# Designing a minibinder for ribonuclease VapC

The binding site on ribonuclease VapC from Azospirillum poses a problem of mixed chemistry. Leucine, valine and isoleucine side chains offer greasy surface to bury, but they lie among arginines and acidic residues that are costly to pull away from water. A binder has to cover the first kind while accommodating the second.

Here a script made changes to a 94-residue minibinder, building each variant on the current lead and comparing it with that lead. All structures, contacts and binding outcomes were computed rather than measured.

Target sequence: MIGLDTNVLLRLVVENDPDQAAKARTAVRALVADGEVCFVGDIVLYEFVWVLEGVMRRDRETIARILDLILDNADIRVESETAARTASALHRQGFDFSDALIGLRNRDAGCATTLTFDRKAARLPEFQILS

Starting binder: GTYTLTIDEDNKTVTVDFTDDDGNKSKFKFIYDDDDDDVYLLPELTQLPLTKKAIREEIEVLEKVKDEIKNPKIKKKIEKVINNVIEELKELLQ

Predicted structure:
Amino acid sequence: MIGLDTNVLLRLVVENDPDQAAKARTAVRALVADGEVCFVGDIVLYEFVWVLEGVMRRDRETIARILDLILDNADIRVESETAARTASALHRQGFDFSDALIGLRNRDAGCATTLTFDRKAARLPEFQILS
Amino acid sequence: GTYTLTIDEDNKTVTVDFTDDDGNKSKFKFIYDDDDDDVYLLPELTQLPLTKKAIREEIEVLEKVKDEIKNPKIKKKIEKVINNVIEELKELLQ
Repeated sequence: MIGLDTNVLLRLVVENDPDQAAKARTAVRALVADGEVCFVGDIVLYEFVWVLEGVMRRDRETIARILDLILDNADIRVESETAARTASALHRQGFDFSDALIGLRNRDAGCATTLTFDRKAARLPEFQILS
Repeated sequence: GTYTLTIDEDNKTVTVDFTDDDGNKSKFKFIYDDDDDDVYLLPELTQLPLTKKAIREEIEVLEKVKDEIKNPKIKKKIEKVINNVIEELKELLQ
């Protein structure tokens, strides 16, 4: 299993420089040719979404479709697939992707709630406001 | 093999579902946006066509798909990316 960092994942997915995208795919294929899978951790997925939304200024619907490319790819294992799919759906509804993922991962780790000062995050059932 | 081209203008996707002569399936899903020139695609990385015959079938399908995209705005955005995928597949033929 070969881990991908955020910049590699961006080059694999974003077709703004076709030569760089093809080189990235060729390099990854050479490493995983024996039926290995690529791994995308929660931190990488969070940073990937942050780049698409904050740096590249893509809208939430486009980001959701891009996340589906990753989540539906048989060669990629995401650290927390169910949490990532749920966070993507919540992000489409207007929540921050990071807040959704934080709350879901803390719940999966056994947390009864996640405390926050953020009123928007507290609208998620996994959070409780500190005020 | 057989293929289906699906263009969803509401969701801004172009999908090619392909089944080779041996029954193996692959999918190319192109995501575009009206407001930028970027296209998003993540083809299979390790489950490539098993044979050179299957690779040639995919190339032929992708060449046909370029001509079947009738909307000029969609064709303009997607055609270059399809050409790049075709060249990548040709590299696998050696």

In the starting model, a long binder loop made most of the contacts, passing target Arg58, pairing with the backbone of target Val13 and Glu15, and continuing to target Asn73 and Asp75. The binder's third strand lay against target Arg65 and Leu69, while its second helix reached target Pro18, Arg25 and Arg29.

1. For predicted binding, the combination of L42H, E44D and T46Y was strongly detrimental. In the starting loop, Leu42 had nestled among target Leu12, Val13, Leu69 and Ile70, Glu44 had sat near the like charge of target Asp75, and Thr46 had hydrogen-bonded to that aspartate. The variant could not be placed reliably on the target, so its contacts were unknown. A polar histidine in a greasy patch was one plausible cause, though no change was isolated. The starting design remained the lead.

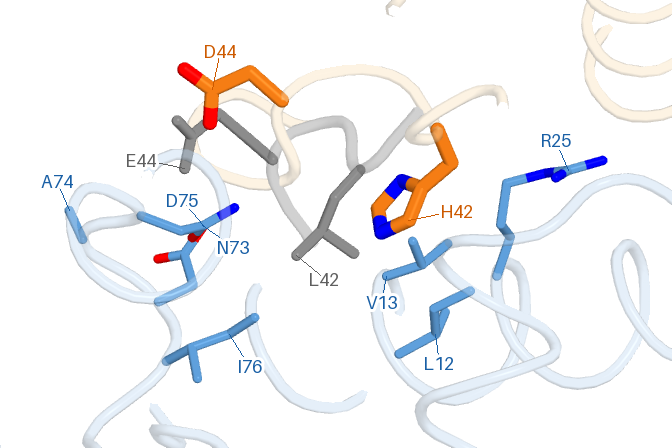
L42H and E44D are shown with old side chains in gray, new ones in orange, and target residues including Leu12, Val13, Asn73 and Asp75 in blue. Dashes in these pictures mark polar contacts in a single prediction; only those that persist from model to model count as bonds in the text.

2. With N84S, binding was expected to increase relative to the current lead. On the binder's second helix, Asn84 had simply rested against target Pro18. Serine kept that contact and added a hydrogen bond to the proline's backbone, while binder Lys80 also came against Pro18. The shorter side chain probably put its hydroxyl at a suitable distance for this tight spot. N84S was carried forward.

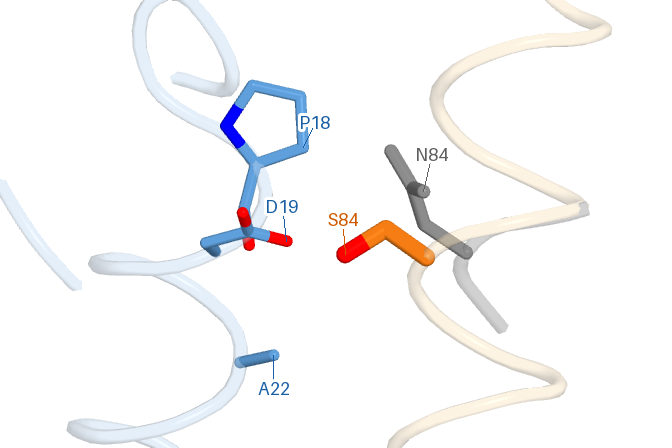
N84S is shown with target Pro18, Asp19 and Ala22.

3. I31L, L41Y and L50Q were evaluated together, and the prediction was favorable. On the third strand, Leu31 kept isoleucine's contacts with target Arg65 and Leu69 and also reached Ile66. In the loop, Tyr41 preserved the backbone hydrogen bond to target Val13 and the packing against Glu15, and added target Arg25, whose flat charged group can suit an aromatic neighbor. Loop position 50 made no lasting target contact in either form. The extra packing may explain the gain, and all three changes were kept.

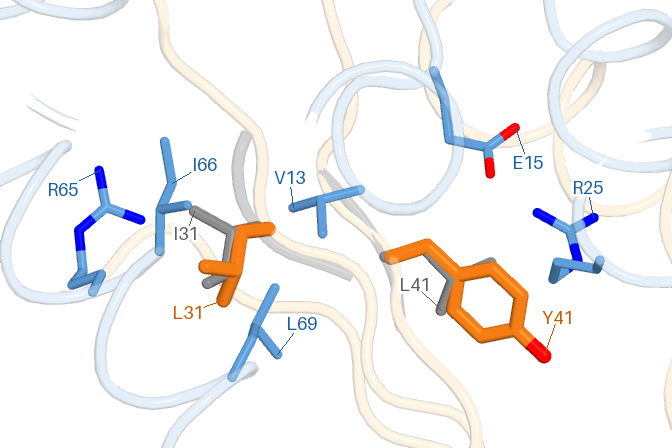
L41Y and I31L are shown with target Val13, Glu15, Arg25, Arg65, Ile66 and Leu69.

4. Against the target, the V85I form was predicted to perform on a par with the current lead. Valine and isoleucine at this second-helix position both only grazed target Arg25, so the added carbon apparently found little to bury. The lead was unchanged.

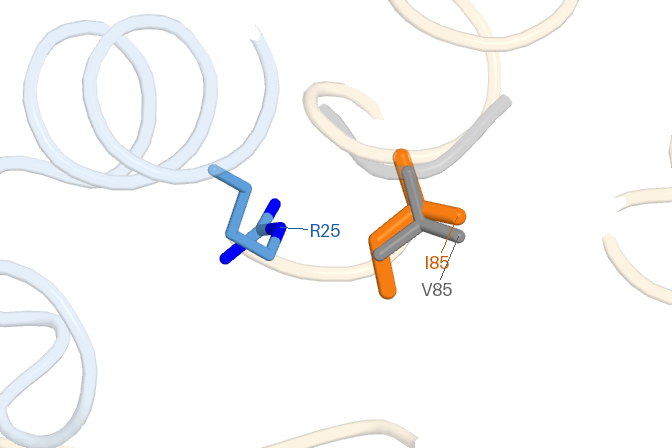
V85I is shown with target Arg25.

5. The binder with P43L and L45N was expected to bind less avidly than the current lead. Loop residues Pro43 and Leu45 had both leaned on target Arg25, and neither replacement did. Leu43 lay against target Arg29 and lost the backbone hydrogen bond to target Asn73. Asn45 kept the backbone bond to target Asp75 but not the one to Arg29. Either change could have loosened the loop, and the pair was dropped.

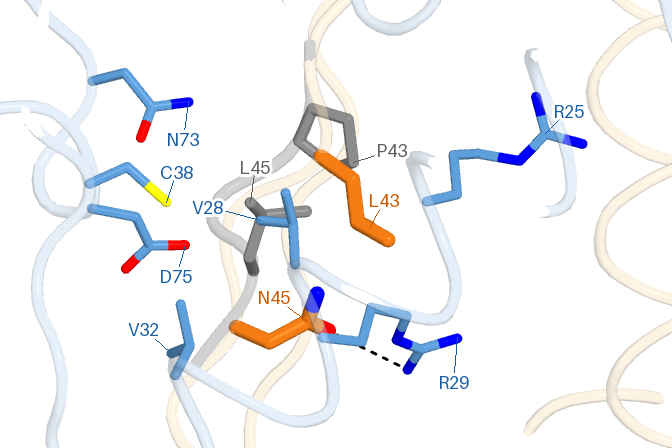
P43L and L45N are shown with target residues including Arg25, Arg29, Asn73 and Asp75.

6. With L31I, V39F and E91W, predicted affinity sank far below that of the current lead. Returning to isoleucine on the strand gave up target Ile66. Phe39 in the loop made the same backbone bond to target Glu15 as valine had, and Trp91 on the helix lost glutamate's faint contact with target Thr26. These modest differences did not explain so large a fall. None of the changes was kept.

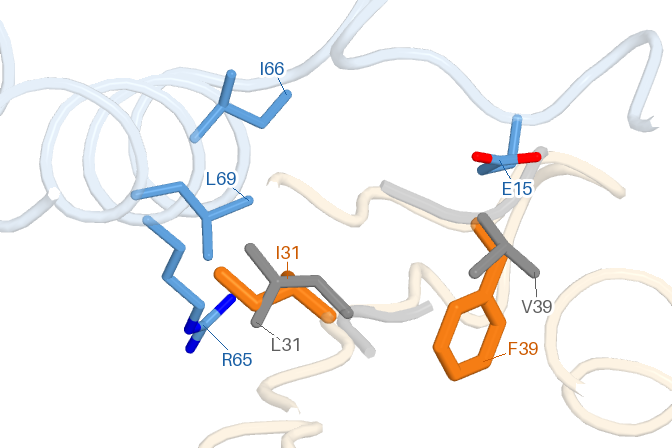
L31I and V39F are shown with target Glu15, Arg65, Ile66 and Leu69.

7. For modelled binding, P43L with S84N was neutral. Leu43 again traded target Arg25 for Arg29, but this time its backbone bond to target Asn73 survived. Asn84 gave up serine's hold on target Pro18 and hydrogen-bonded to target Glu15 instead. Gains and losses may have balanced, and the lead stayed as it was.

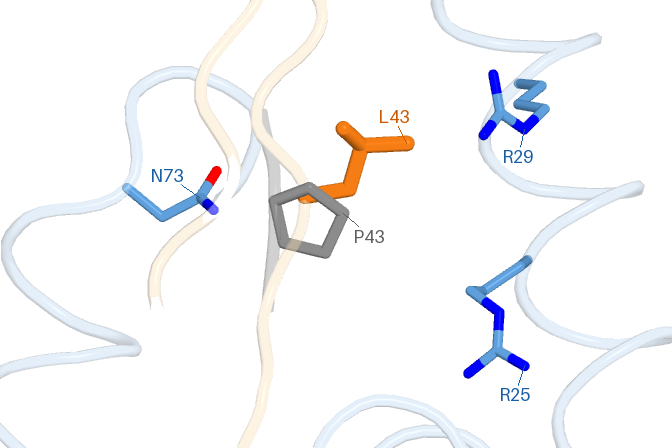
P43L is shown with target Arg25, Arg29 and Asn73.

8. Once D36Y and V85I were introduced, binding was expected to increase. Asp36 in the loop had formed a salt bridge with target Arg58, whereas Tyr36 packed against it without pairing charges. Ile85 still only brushed target Arg25. Nearby, binder Asp33 lost both its closeness to the like-charged target Asp59 and its hydrogen bond to target Thr62. Because V85I alone had been neutral on the same lead, D36Y was the likelier contributor, perhaps by offering the arginine a broad ring. Both changes joined the lead.

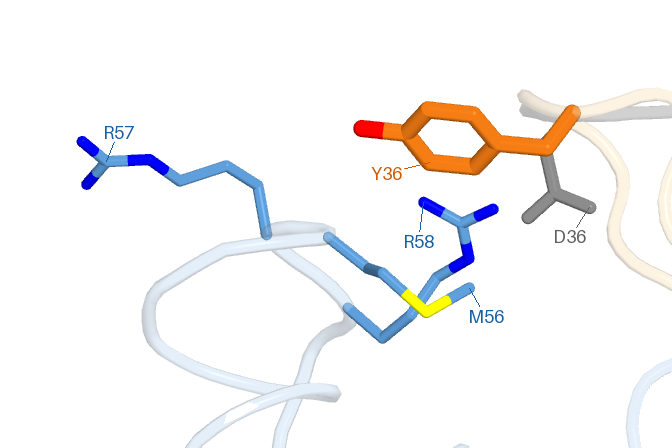
D36Y is shown with target Met56, Arg57 and Arg58.

9. K12G and Y40F were assessed together, and the computed call was unfavorable. Tyr40 in the loop had packed against target Val14, Thr62 and Ile66 while hydrogen-bonding to Arg58. Phenylalanine still packed well, reaching target Val13 and Met56, but had no hydroxyl for that bond. On the second strand, Gly12 lost a glancing contact with target Arg65. The missing bond or a more flexible strand could have been responsible, and neither change was adopted.

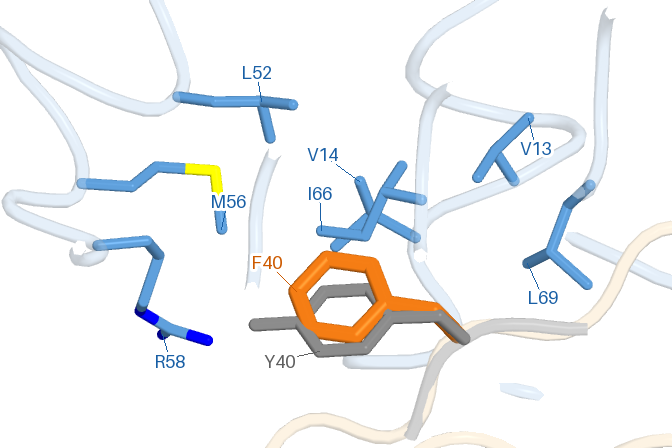
Y40F is shown with target residues including Val13, Val14, Met56, Arg58 and Ile66.

10. The form carrying E44R, L48E and S84A performed worse than the current lead in the prediction. Arg44, like the glutamate before it, only skimmed the target. Farther along the loop, Glu48 lost leucine's packing against target Arg29 and formed no steady salt bridge in its place, while Ala84 let go of target Pro18. Placing opposite charges near each other was evidently not enough to pair them. The variant was set aside.

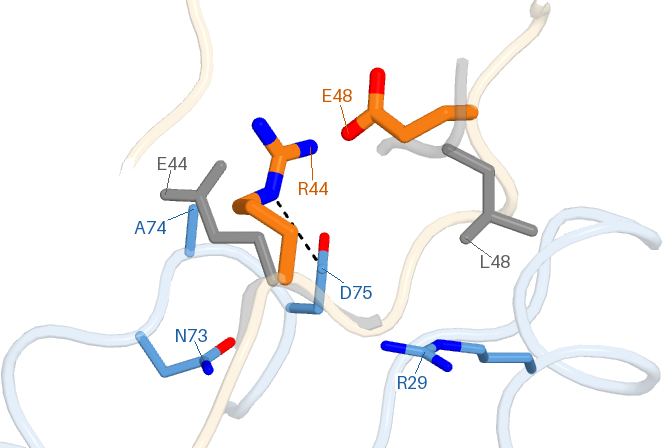
E44R and L48E are shown with target Arg29, Asn73, Ala74 and Asp75.

11. With K12E and E44L, the binder was predicted to bind less avidly than the current lead. Both positions had been at the fringe of the interface. Glu12 now formed a salt bridge with target Arg65, and Leu44 rested on target Ala74. These apparent gains did not account for the decline, and the lead was retained.

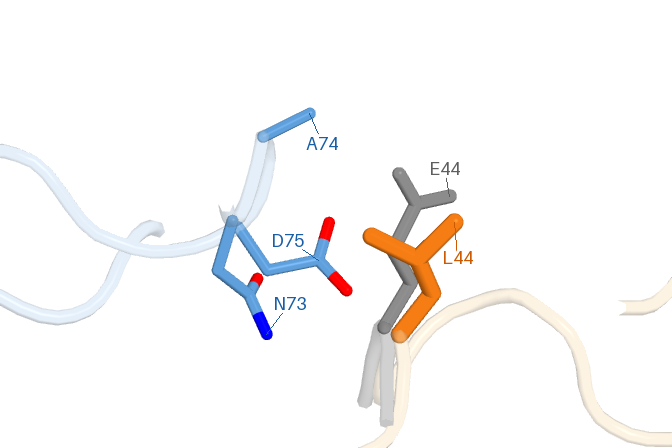
E44L is shown with target Asn73, Ala74 and Asp75.

12. For the variant combining Y36S, Y41L and T46F, computed affinity fell far below that of the current lead. Ser36 hardly reached target Arg58, and Leu41 lost tyrosine's contact with target Arg25. Phe46 added packing against target Arg29 and Cys38, but gave up threonine's side-chain hydrogen bond to target Asp75, keeping the backbone one. Each loop change removed something, so none could be singled out, and all were discarded.

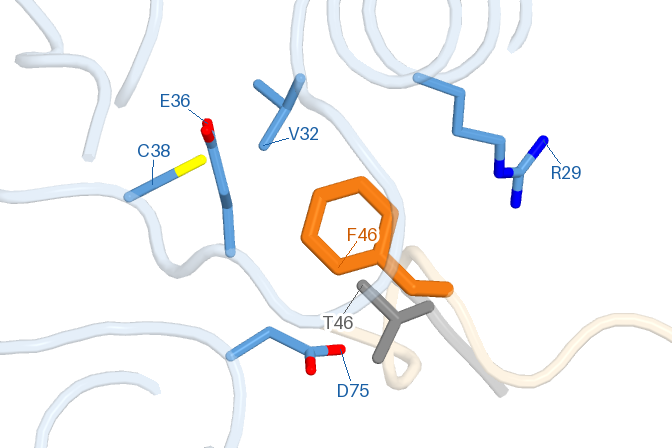
T46F is shown with target Arg29, Val32, Glu36, Cys38 and Asp75.

13. For predicted binding, E88G was strongly detrimental. From the second helix, Glu88 had formed salt bridges with target Arg25 and Arg29, whereas glycine made no steady contact. Binder Leu31, Tyr41 and Leu45 also lost some packing. This single change suggested that the charge pairing was an anchor, although glycine's tendency to weaken helices may have added to the cost. Glu88 stayed.

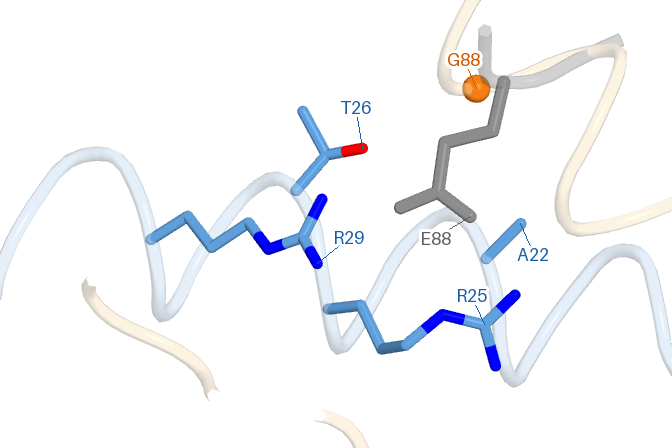
E88G is shown with target Ala22, Arg25, Thr26 and Arg29.

14. With S84N alone, binding was expected to decrease relative to the current lead. Asparagine still touched target Pro18 but lost the hydrogen bond to its backbone, and binder Tyr41 and Leu45 slipped off target Arg25. Unlike in variant 7, where P43L was also present, no substitute bond to target Glu15 appeared, which may explain the different outcomes. Ser84 was retained.

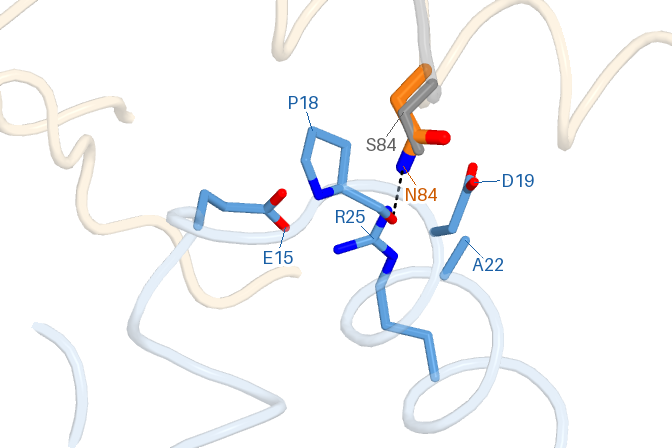
S84N is shown with target Glu15, Pro18, Asp19, Ala22 and Arg25.

15. L45N was evaluated by itself, and the prediction was unfavorable. Asn45 lay against target Arg29, but lost leucine's backbone bond to that residue and its packing on target Arg25. Next door, binder Thr46 lost its contact with target Val32 and its hydrogen bonds to Asp75. Leucine therefore seemed to help seat this whole stretch of loop, and it remained in the lead.

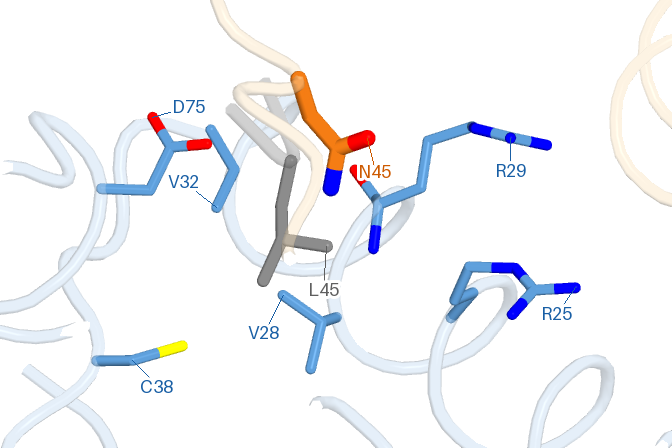
L45N is shown with target residues including Arg25, Arg29, Val32 and Asp75.

16. Against the target, the form with Y36S and L45G was modelled as performing far worse than the current lead. Ser36 no longer held target Arg58, and Gly45 retained only the backbone bond to target Asp75. Between them, binder Asp38 and Tyr41 lost packing along target Val14 to Asn16. Removing bulky side chains at both ends of this stretch probably let it shift, and new contacts elsewhere did not compensate. Neither change was kept.

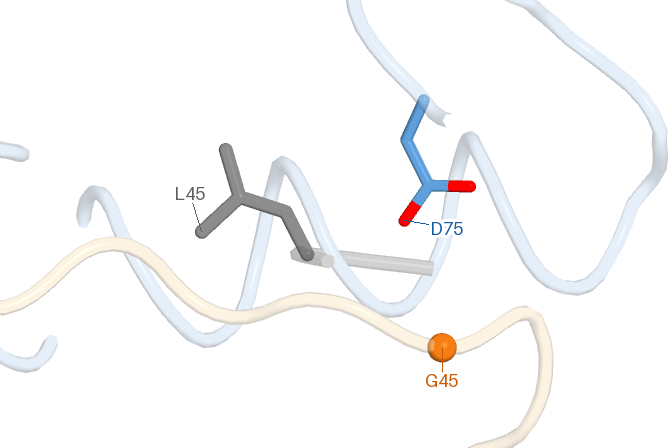
L45G is shown with target Asp75, with the old binder laid onto the new pose.

17. The binder with S84Y was expected to bind less avidly than the current lead. Tyrosine lay against target Pro18 without serine's hydrogen bond, and binder Leu45 shifted its packing from target Arg25 to Arg29. Tyrosine also carries a hydroxyl, but presumably held it too far out to do the same job. The lead kept serine.

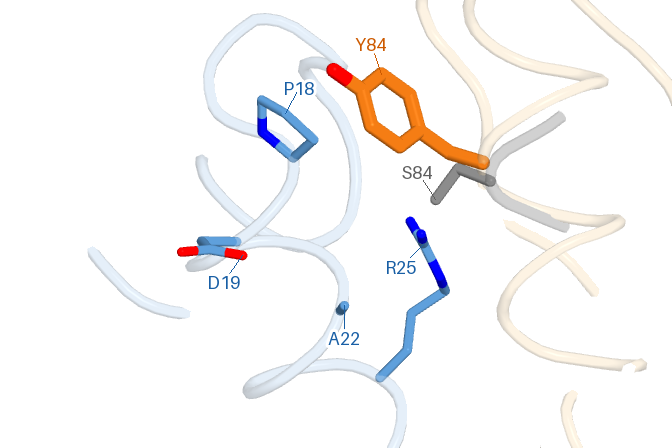
S84Y is shown with target Pro18, Asp19, Ala22 and Arg25.

The best design overall was variant 8, which differed from the start by I31L, D36Y, L41Y, L50Q, N84S and V85I. Its interface was modelled with confidence, and its predicted binding was far better than that of the starting design.

Final binder: GTYTLTIDEDNKTVTVDFTDDDGNKSKFKFLYDDDYDDVYYLPELTQLPQTKKAIREEIEVLEKVKDEIKNPKIKKKIEKVINSIIEELKELLQ

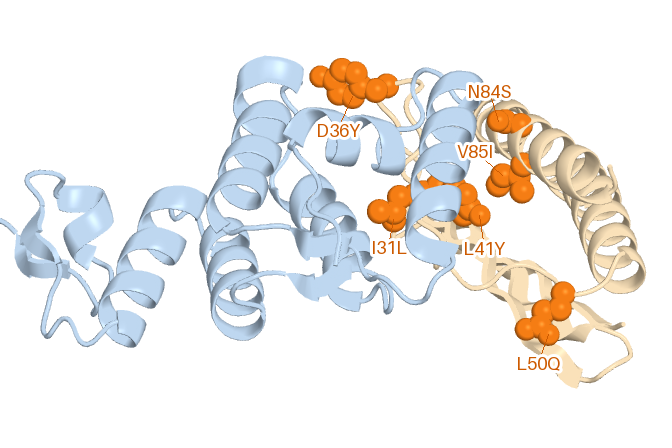
The final complex is shown with the target in pale blue, the binder in pale orange, and side chains that differ from the start as orange spheres.

For this target, the predictions favored a binder loop fastened by backbone hydrogen bonds to target Val13, Glu15, Asn73 and Asp75. Binder Leu31 and Leu42 covered the greasy surface around target Ile66, Leu69 and Ile70, while binder Tyr40 and Thr46 combined packing with hydrogen bonds to target Arg58 and Asp75, respectively. Those binder positions were only changed alongside others, so their individual worth remained uncertain.

Around the target's arginines, the predictions favored both charge pairing and nonpolar cover: an acid at binder position 88, leucine at 45 and, less directly supported, tyrosines at 36 and 41. Beside target Pro18, they preferred a small hydrogen-bond donor, serine, at binder position 84. They argued against removing Glu88, making Leu45 polar or tiny, enlarging Ser84, or assuming that an extra contact at the rim would strengthen binding.